Edits to a minibinder for the regulatory protein GemA

The target is the regulatory protein GemA from Desulfoplanes formicivorans.

Target sequence: MTRRNMLAKIHIAKKDLGLSDDAYRAILAEVGGAESAGDLDSYGLTRVVAHMRKLGFEPRRSKQNGALPADKASQIKRIWAQCYSLGRPVPEYADGLARKMWGVDRVVWCSHDQLQSMTAALAYQQRREGAETR

Starting binder sequence: SEEELVASLTIEQMVPMMFEDSARARAILARALKGMSDEDFIELDKEYLKVKEKREEEEAEEEAEEEDEDEDDDQ

Here is the predicted structure of the unmutated complex.
């Protein structure tokens, strides 16, 4: 793990754990031996990262590892294509619609009925915008 | 031709295009998705998430290094 990578983890961990500046600097000083993250040597960086994991810091990858359900793949594939035709980022636009319409964080977690409604809404939007439905 | 490009795209080629944010890339991706099998689409989503997480880690690394060099203690 590179120095850049460990520094990034420390900053992400501070934000994820909701540490105050005082608590964060106390960890740097007591565990890492430095007043700032930039002053940590390689051993200090490793110790701080390990300490933050003990406090409950978890890698973001595990939060994003939901498998796409096979029985919904056709509907979700269509939704991705519709979003691209509208000139929107994918999957972020579809996920944003799911949040706005039903409070569902990812389109892959929507029900069949919700996906059907999203497909219809996007098709309506494509007709209003014109050329993108070609 | 663009039809030949769309027909020949692999998942490894499509994923970088999803990050390009260009009108041409979006049009090609929309057409490629329509012709893609459901099984390949499941794999595309899986590979996209893997690459996205890697890119987000790299961006956080760069941001963290910049913050450390701009630490308010030293200006």
């Amino acid at each position: 793990m590179t120095r850049r990578n460990m520094l990034a983890k420390i900053h992400i961990a501070k934000k994820d754990l909701g540490l105050s500046d005082d608590a964060y600097r106390a960890i740097l000083a007591e565990v890492g031996g430095a007043e700032s993250a930039g002053d940590l040597d390689s051993y200090g960086l490793t110790r701080v990262v390990a300490h933050m994991r003990k406090l409950g810091f978890e890698p973001r990858r595990s939060k994003q590892n939901g498998a796409l359900p096979a029985d919904k793949a056709s509907q979700i594939k269509r939704i991705w294509a519709q979003c691209y035709s509208l000139g929107r980022p994918v999957p972020e636009y579809a996920d944003g619609l799911a949040r706005k319409m039903w409070g569902v964080d990812r389109v892959v977690w929507c029900s069949h009925d919700q996906l059907q409604s999203m497909t219809a809404a996007l098709a309506y939007q494509q007709r209003r915008e014109g050329a993108e439905t070609r | 031709s663009e039809e030949e490009l769309v027909a020949s795209l692999t998942i490894e080629q499509m994923v970088p295009m999803m990050f390009e944010d260009s009108a041409r890339a979006r049009a090609i991706l929309a057409r490629a998705l329509k012709g893609m099998s459901d099984e390949d689409f499941i794999e595309l989503d899986k590979e996209y998430l893997k690459v996205k997480e890697k890119r987000e880690e790299e961006e956080a690394e760069e941001e963290a290094e910049e913050e450390d060099e701009d630490e308010d203690d030293d200006q």

All structures are modeled, and their effects on binding are computed estimates that no experiment has tested.

1. What does M18I, in the binder's helix 2, do? Result: The mutant ranks about level with its parent, the starting design, which is retained. Met18 rests against target Trp80, whereas the shorter, branched isoleucine only grazes target Trp80, Tyr84 and Val90. Looser contact with this hydrophobic patch appears tolerable.

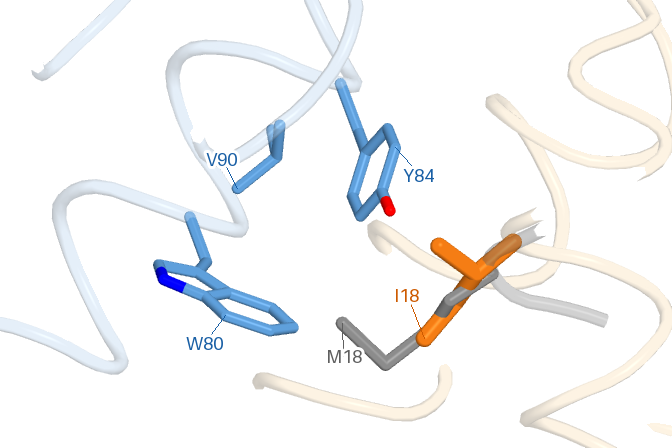
M18I beside target Trp80, Tyr84 and Val90, with the old side chain gray, the new one orange and target residues blue. Each close-up shows one of several predicted models, with close polar atoms joined by dashes; a bond that most other predictions lack is treated as absent in the text.

2. How does M18F fare at the same position? Result: Predicted affinity decreases, and the edit is dropped. Phenylalanine keeps the contact with target Trp80 and adds Tyr84, so lost contacts do not explain the outcome. A rigid ring may fit less comfortably here than flexible methionine.

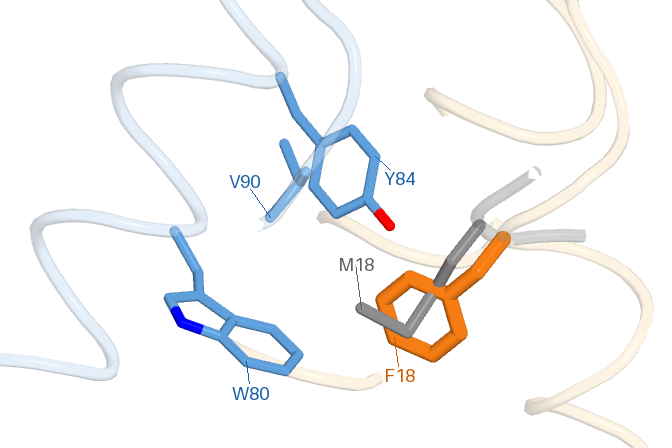
M18F with target Trp80, Tyr84 and Val90.

3. What comes of L33F + A64M, in binder helices 3 and 4? Result: The calculation disfavors the pair, so the parent stays. Phe33 retains leucine's contacts with target Trp80, Ala81 and Tyr84 but loses Lys77. Met64 meets target Leu7 and His11, as alanine does. Elsewhere, binder Phe41 loses target Ala73, while binder Tyr48 gains a hydrogen bond to the target's Val90 backbone. Extra bulk may disturb the fit, but neither edit can be singled out.

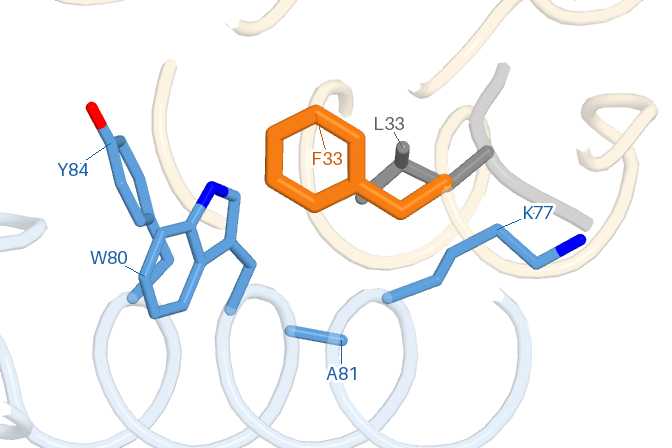
L33F among target Lys77, Trp80, Ala81 and Tyr84.

4. And L33H + E61V? Result: Predicted affinity is about unchanged, and neither edit is kept. His33 lies against target Trp80 and Tyr84 and hydrogen-bonds to the latter, but gives up Lys77 and Ala81. In helix 4, Val61 still touches target Arg4 and Ala8 but lacks glutamate's hydrogen bond to Asn5. Binder Asp38 trades packing for a hydrogen bond at target Ser74, and binder Phe41 loses target Ala73. Gains and losses may cancel.

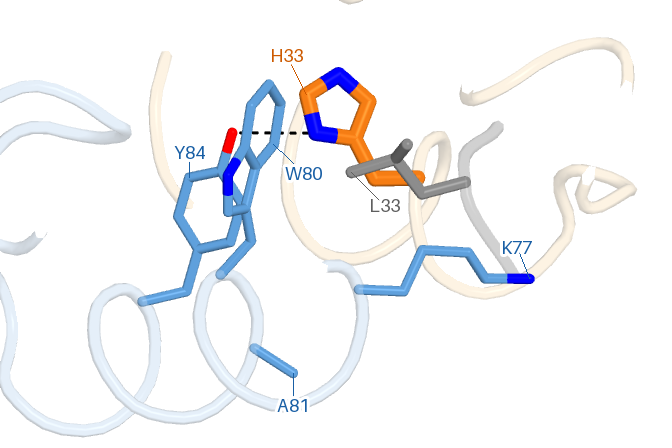
L33H among target Lys77, Trp80, Ala81 and Tyr84.

5. What happens when E61Q + D73M removes two negative charges? Result: The mutant ranks much like the parent, which remains. Gln61 preserves the hydrogen bond to target Asn5 and the contact with Arg4 but leaves Ala8, and binder Glu65 stops packing against target Arg4. Binder position 73, in the tail, has no lasting target contact with either side chain.

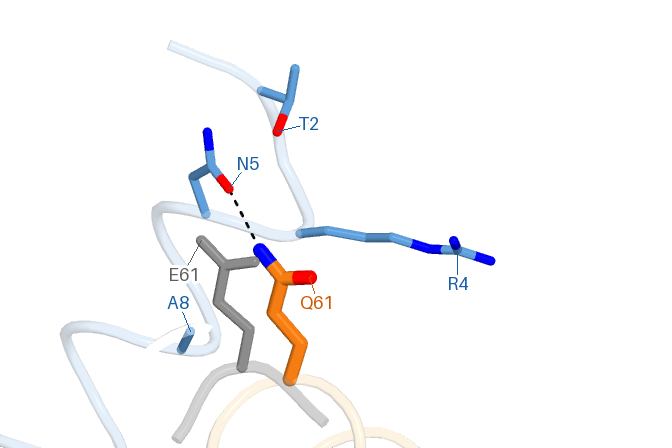
E61Q near target Thr2, Arg4, Asn5 and Ala8.

6. What does E61Q do alone? Result: It is predicted to be harmless, but is not adopted. Here glutamine only brushes target Arg4, Asn5 and Ala8, without glutamate's hydrogen bond to Asn5. Neither that bond nor the negative charge seems to contribute much.

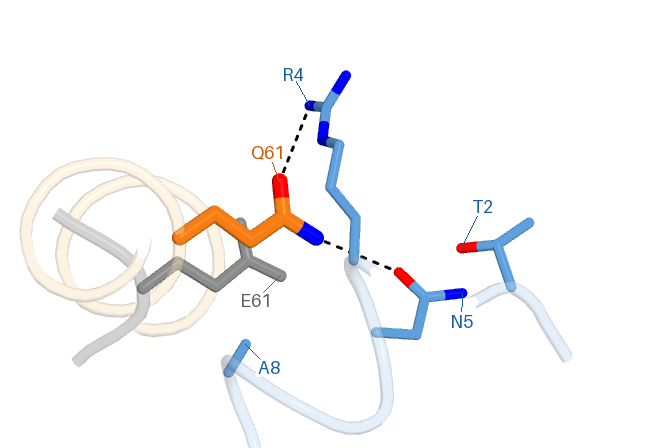
E61Q alone, near target Thr2, Arg4, Asn5 and Ala8.

7. How does D45F, in the binder's helix 4, compare? Result: Predicted affinity increases, and this mutant becomes the parent. Aspartate touches only target Leu68, while phenylalanine reaches Leu68, Trp80 and Val108. Binder Tyr48 also settles against target Trp80 and hydrogen-bonds to the Val90 backbone. The likely reason is that a nonpolar ring covers this hydrophobic surface well, whereas a carboxylate is costly to withdraw from water.

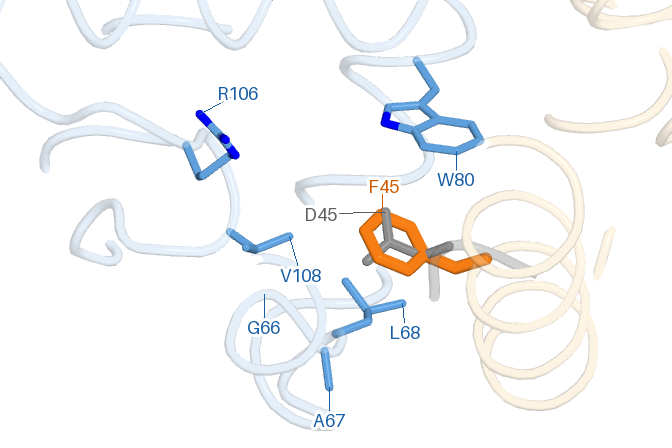
D45F with target Gly66, Leu68, Trp80 and Val108.

8. What is the effect of F41W + E65Q, both in helix 4? Result: The mutant ranks far worse and is discarded. It cannot be placed reliably on the target, so its contacts are unknown. In the parent, Phe41 nestles among target Leu68, Ala73, Ile76, Lys77 and Trp80, and binder Glu65 forms a salt bridge with target Arg4. Tryptophan may be too large for that site, and glutamine cannot form the bridge; their effects are not separated.

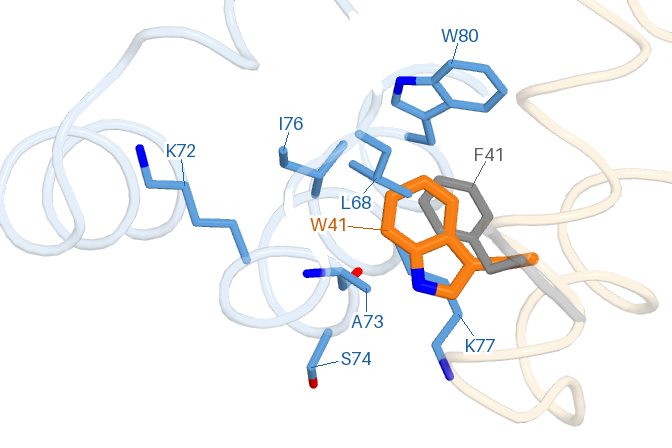
F41W laid onto the parent's pose, among target Leu68, Ala73, Ile76, Lys77 and Trp80.

9. Where does R26K + E61L rank? Result: The calculation favors it, and both edits join D45F in the new parent. In helix 3, Lys26 keeps arginine's contacts with target Tyr84 and Gly87 and adds Arg88. Leu61 leans on target Arg4, where the parent's glutamate only skims Arg4, Asn5 and Ala8. Neither new contact pairs opposite charges, so closer packing is a plausible explanation, though the credit cannot be divided.

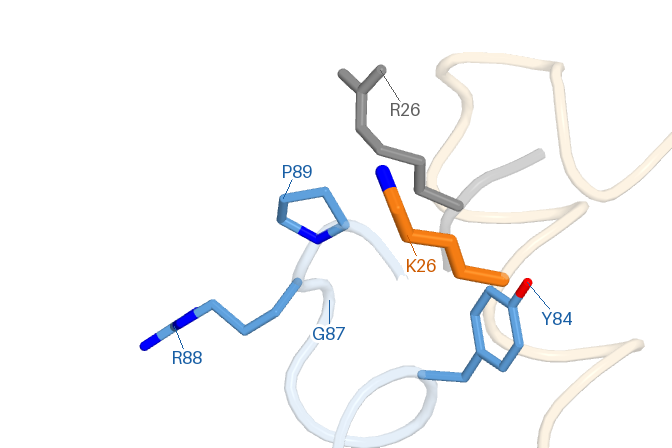
R26K beside target Tyr84, Gly87, Arg88 and Pro89.

10. What about M18F + E53N? Result: Predicted affinity decreases sharply, and the parent stands. Phe18 touches target Trp80 and Tyr84, as Met18 now does. In helix 4, Asn53 rests on target Arg60, replacing glutamate's faint contacts with Arg60 and Ser62. Binder Lys26 loses target Arg88 but hydrogen-bonds to the Gly87 backbone. Mutant 2 makes M18F a suspect, although E53N may contribute.

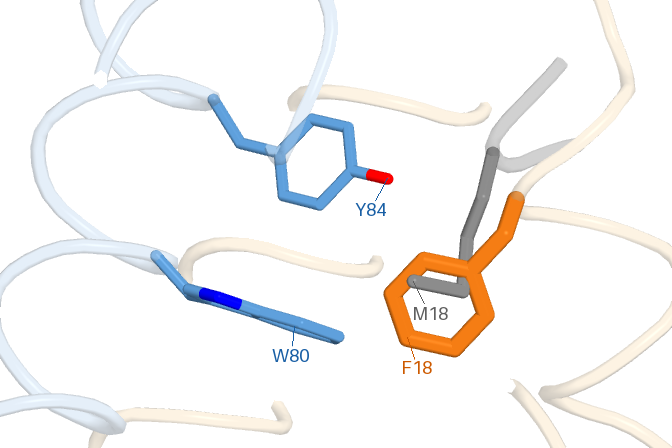
M18F next to target Trp80 and Tyr84.

11. How does K50I + E53R, in helix 4, turn out? Result: The calculation has no clear preference, so the parent is kept. Binder position 50 makes no stable target contact before or after. Arg53 replaces light contacts with target Arg60 and Ser62 by a salt bridge to Asp16. Binder Ala64 and Glu65 gain packing on target Ala8 and Arg4, respectively, and binder Glu67 hydrogen-bonds to the target's Gly38 backbone. The contacts do not explain why no benefit follows.

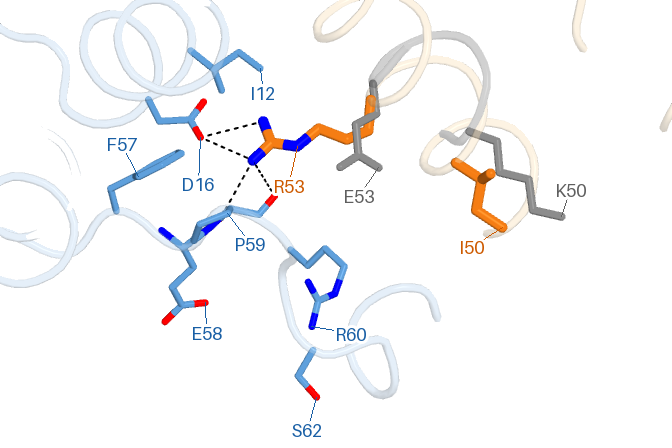
K50I + E53R with target Ile12, Asp16, Arg60 and Ser62.

12. What does D38E + E53R give? Result: The pair is predicted to be very harmful and is dropped. No dependable bound arrangement emerges. The parent's Asp38, early in helix 4, touches target Ser74 and forms a salt bridge with Lys77. Since E53R is tolerated in mutant 11, suspicion falls on D38E, whose extra methylene may misplace the charge, but that edit is not tested alone.

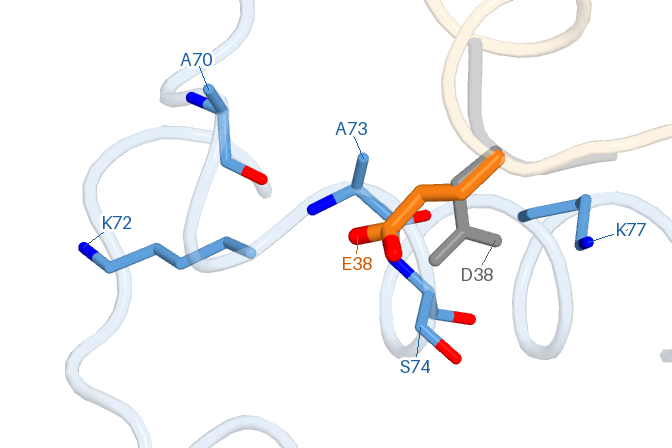
D38E laid onto the parent's pose, near target Ala73, Ser74 and Lys77.

13. How does the design respond to A30K, in helix 3? Result: The edit is predicted to diminish binding greatly, and alanine stays. Binder Ala30 sits against target Tyr84 and Ser85, while the mutant's placement is uncertain. A long, charged side chain probably cannot fit where a methyl group lets the helices approach closely.

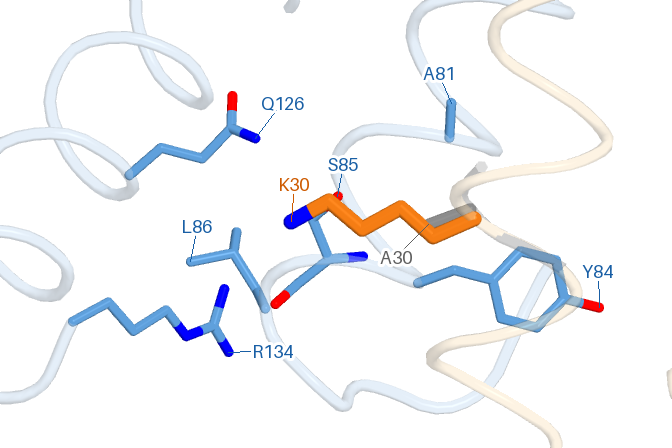
A30K laid onto the parent's pose, near target Ala81, Tyr84 and Ser85.

14. What does K34H do, one helical turn along? Result: Predicted affinity holds roughly steady, and the parent is unchanged. Lysine touches target Ala81, whereas histidine finds no consistent partner. That contact appears dispensable.

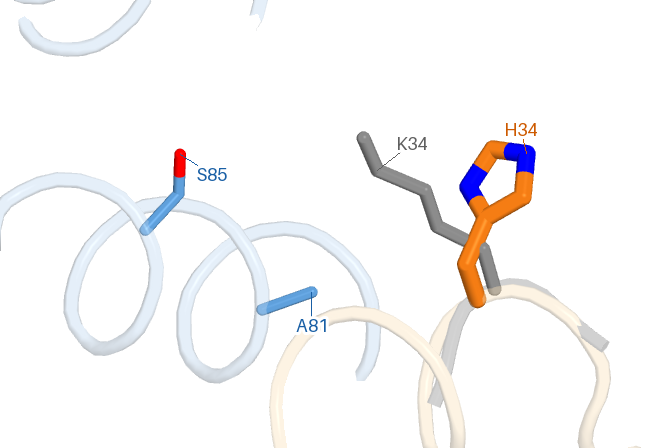
K34H with target Ala81 and Ser85.

15. What follows from F41M + A60F, both in helix 4? Result: The calculation strongly disfavors this mutant, which is set aside with no trustworthy model of its contacts. Methionine removes the ring lodged among target Leu68, Ala73, Ile76, Lys77 and Trp80. Phenylalanine adds bulk where binder Ala60 meets target Ala8 and Ile12. On this mutant's evidence, either could be responsible.

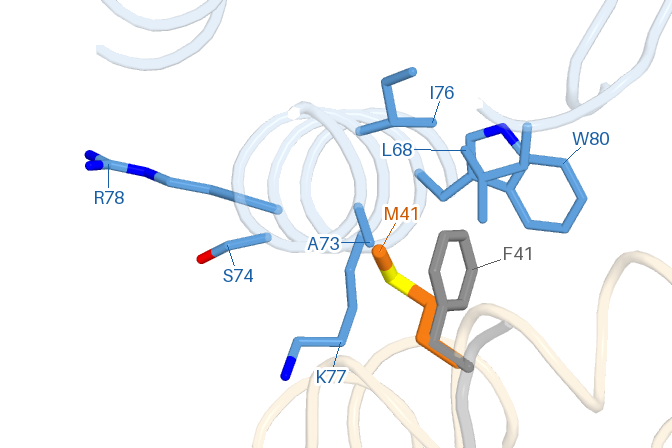
F41M laid onto the parent's pose, among target Leu68, Ala73, Ile76, Lys77 and Trp80.

16. How does E57Y, also in helix 4, fare? Result: It ranks alongside the parent and is not carried forward. Glutamate hardly reaches target Ala8, while tyrosine covers Ala8 and Ile12 and hydrogen-bonds to Asn5. Binder Glu65 gains packing on target Arg4, and binder Asp68 gains a salt bridge to target Arg3 and contact with Leu7. Again, extra contacts near the target's N-terminus bring no evident benefit.

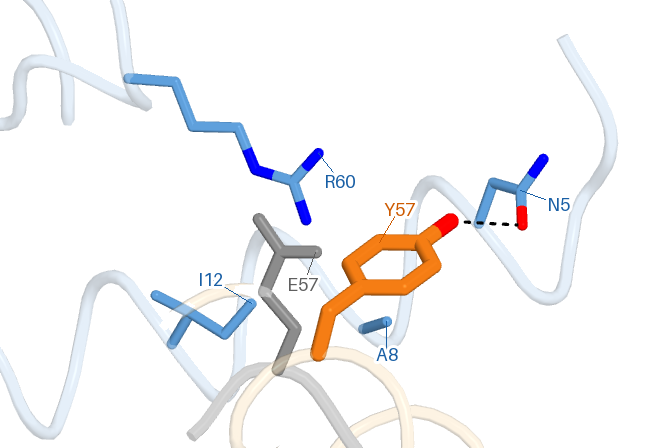
E57Y beside target Asn5, Ala8, Ile12 and Arg60.

17. What does A60F do by itself? Result: It is predicted to be harmless, and the parent remains. The binder shifts, with Phe60 keeping target Ile12 and exchanging Ala8 for Arg60. Binder Ala64 picks up target Ala8 and Ile12, and binder Glu65 replaces Leu61 against target Arg4. This tolerance points to F41M, alone or in combination, as the cause of mutant 15's decline.

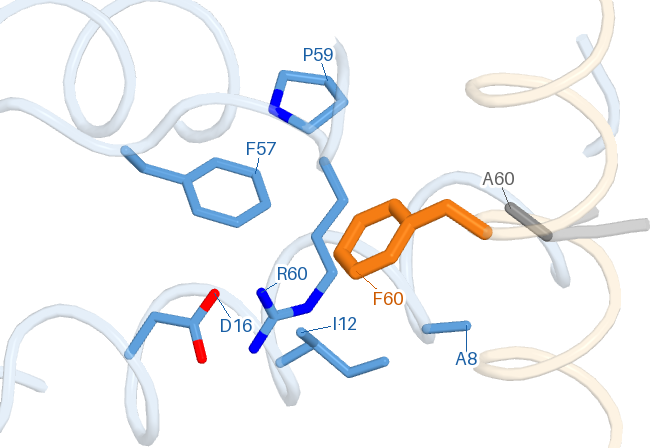
A60F near target Ala8, Ile12 and Arg60.

18. What happens with the charge reversal E63R, in helix 4? Result: Predicted affinity stays about the same, and the edit is not kept. A salt bridge with target Lys15 gives way to neighboring positive charges, and binder Tyr48 loses its hydrogen bond to the target's Val90 backbone. These contacts would suggest a penalty; perhaps water screens the charges.

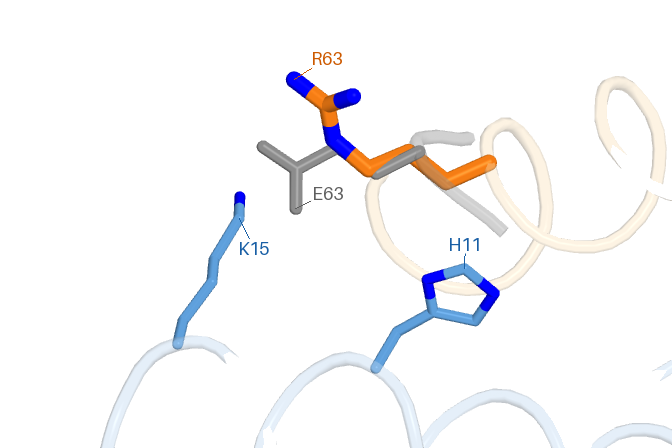
E63R with target His11 and Lys15.

19. How does K26W + L61Q compare? Result: It ranks far worse, and the parent is retained. The mutant has no reliably modeled position, so the fate of Lys26's contacts with target Tyr84, Gly87 and Arg88, and of Leu61's with target Arg4, is unknown. Glutamine at binder position 61 is tolerated in the starting design, which suggests that the bulky tryptophan is the larger problem, though losing leucine may also matter.

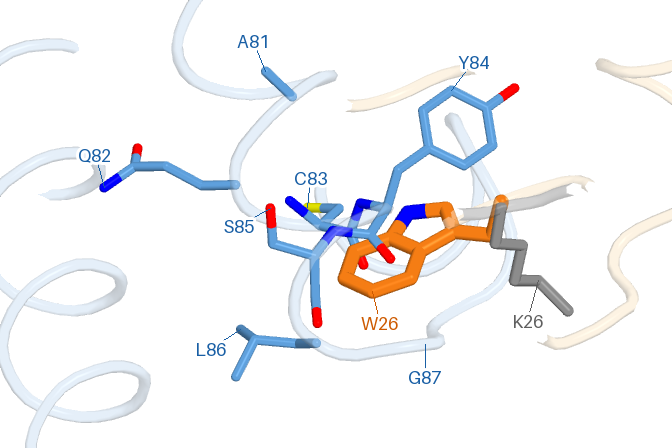
K26W laid onto the parent's pose, near target Tyr84, Ser85 and Gly87.

The best design overall is mutant 9, which carries R26K + D45F + E61L. It ranks better than the starting design, and its interface is predicted with confidence.

Final binder sequence: SEEELVASLTIEQMVPMMFEDSARAKAILARALKGMSDEDFIELFKEYLKVKEKREEEEALEEAEEEDEDEDDDQ

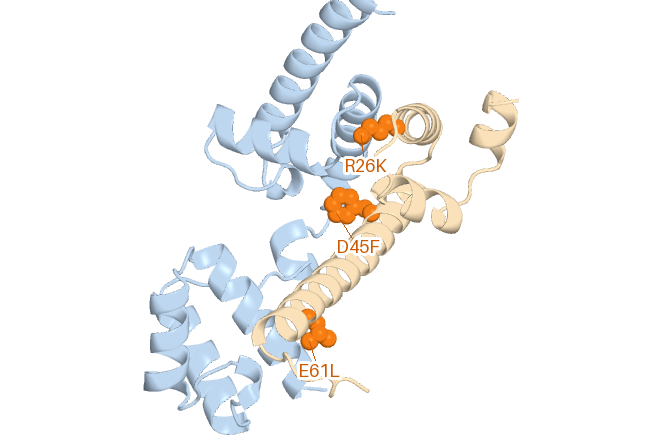
The whole final complex, with the target pale blue, the binder pale orange and the side chains changed by R26K + D45F + E61L as orange spheres.

What does GemA want from a binder? The predictions favor well-fitted nonpolar coverage of the surface around target Leu68, Trp80 and Tyr84. The clearest gain comes from phenylalanine at binder position 45, which spans target Leu68, Trp80 and Val108. Binder Phe41 and Tyr48 flank it, while Met18, Leu29, Leu33 and Ile42 extend the hydrophobic face. The calculation also favors a small residue at binder position 30, and Lys26 together with Leu61. The short acidic side chain of binder Asp38, paired with target Lys77, appears worth preserving.

The predictions argue against phenylalanine at binder position 18 and lysine at 30. On the less certain evidence of paired edits, they also discourage tryptophan at 26, glutamate at 38, and tryptophan or methionine at 41. The far end of the binder's helix 4, facing the target's N-terminal helix, is more forgiving: single edits that add a ring or reverse a charge there leave predicted affinity about unchanged.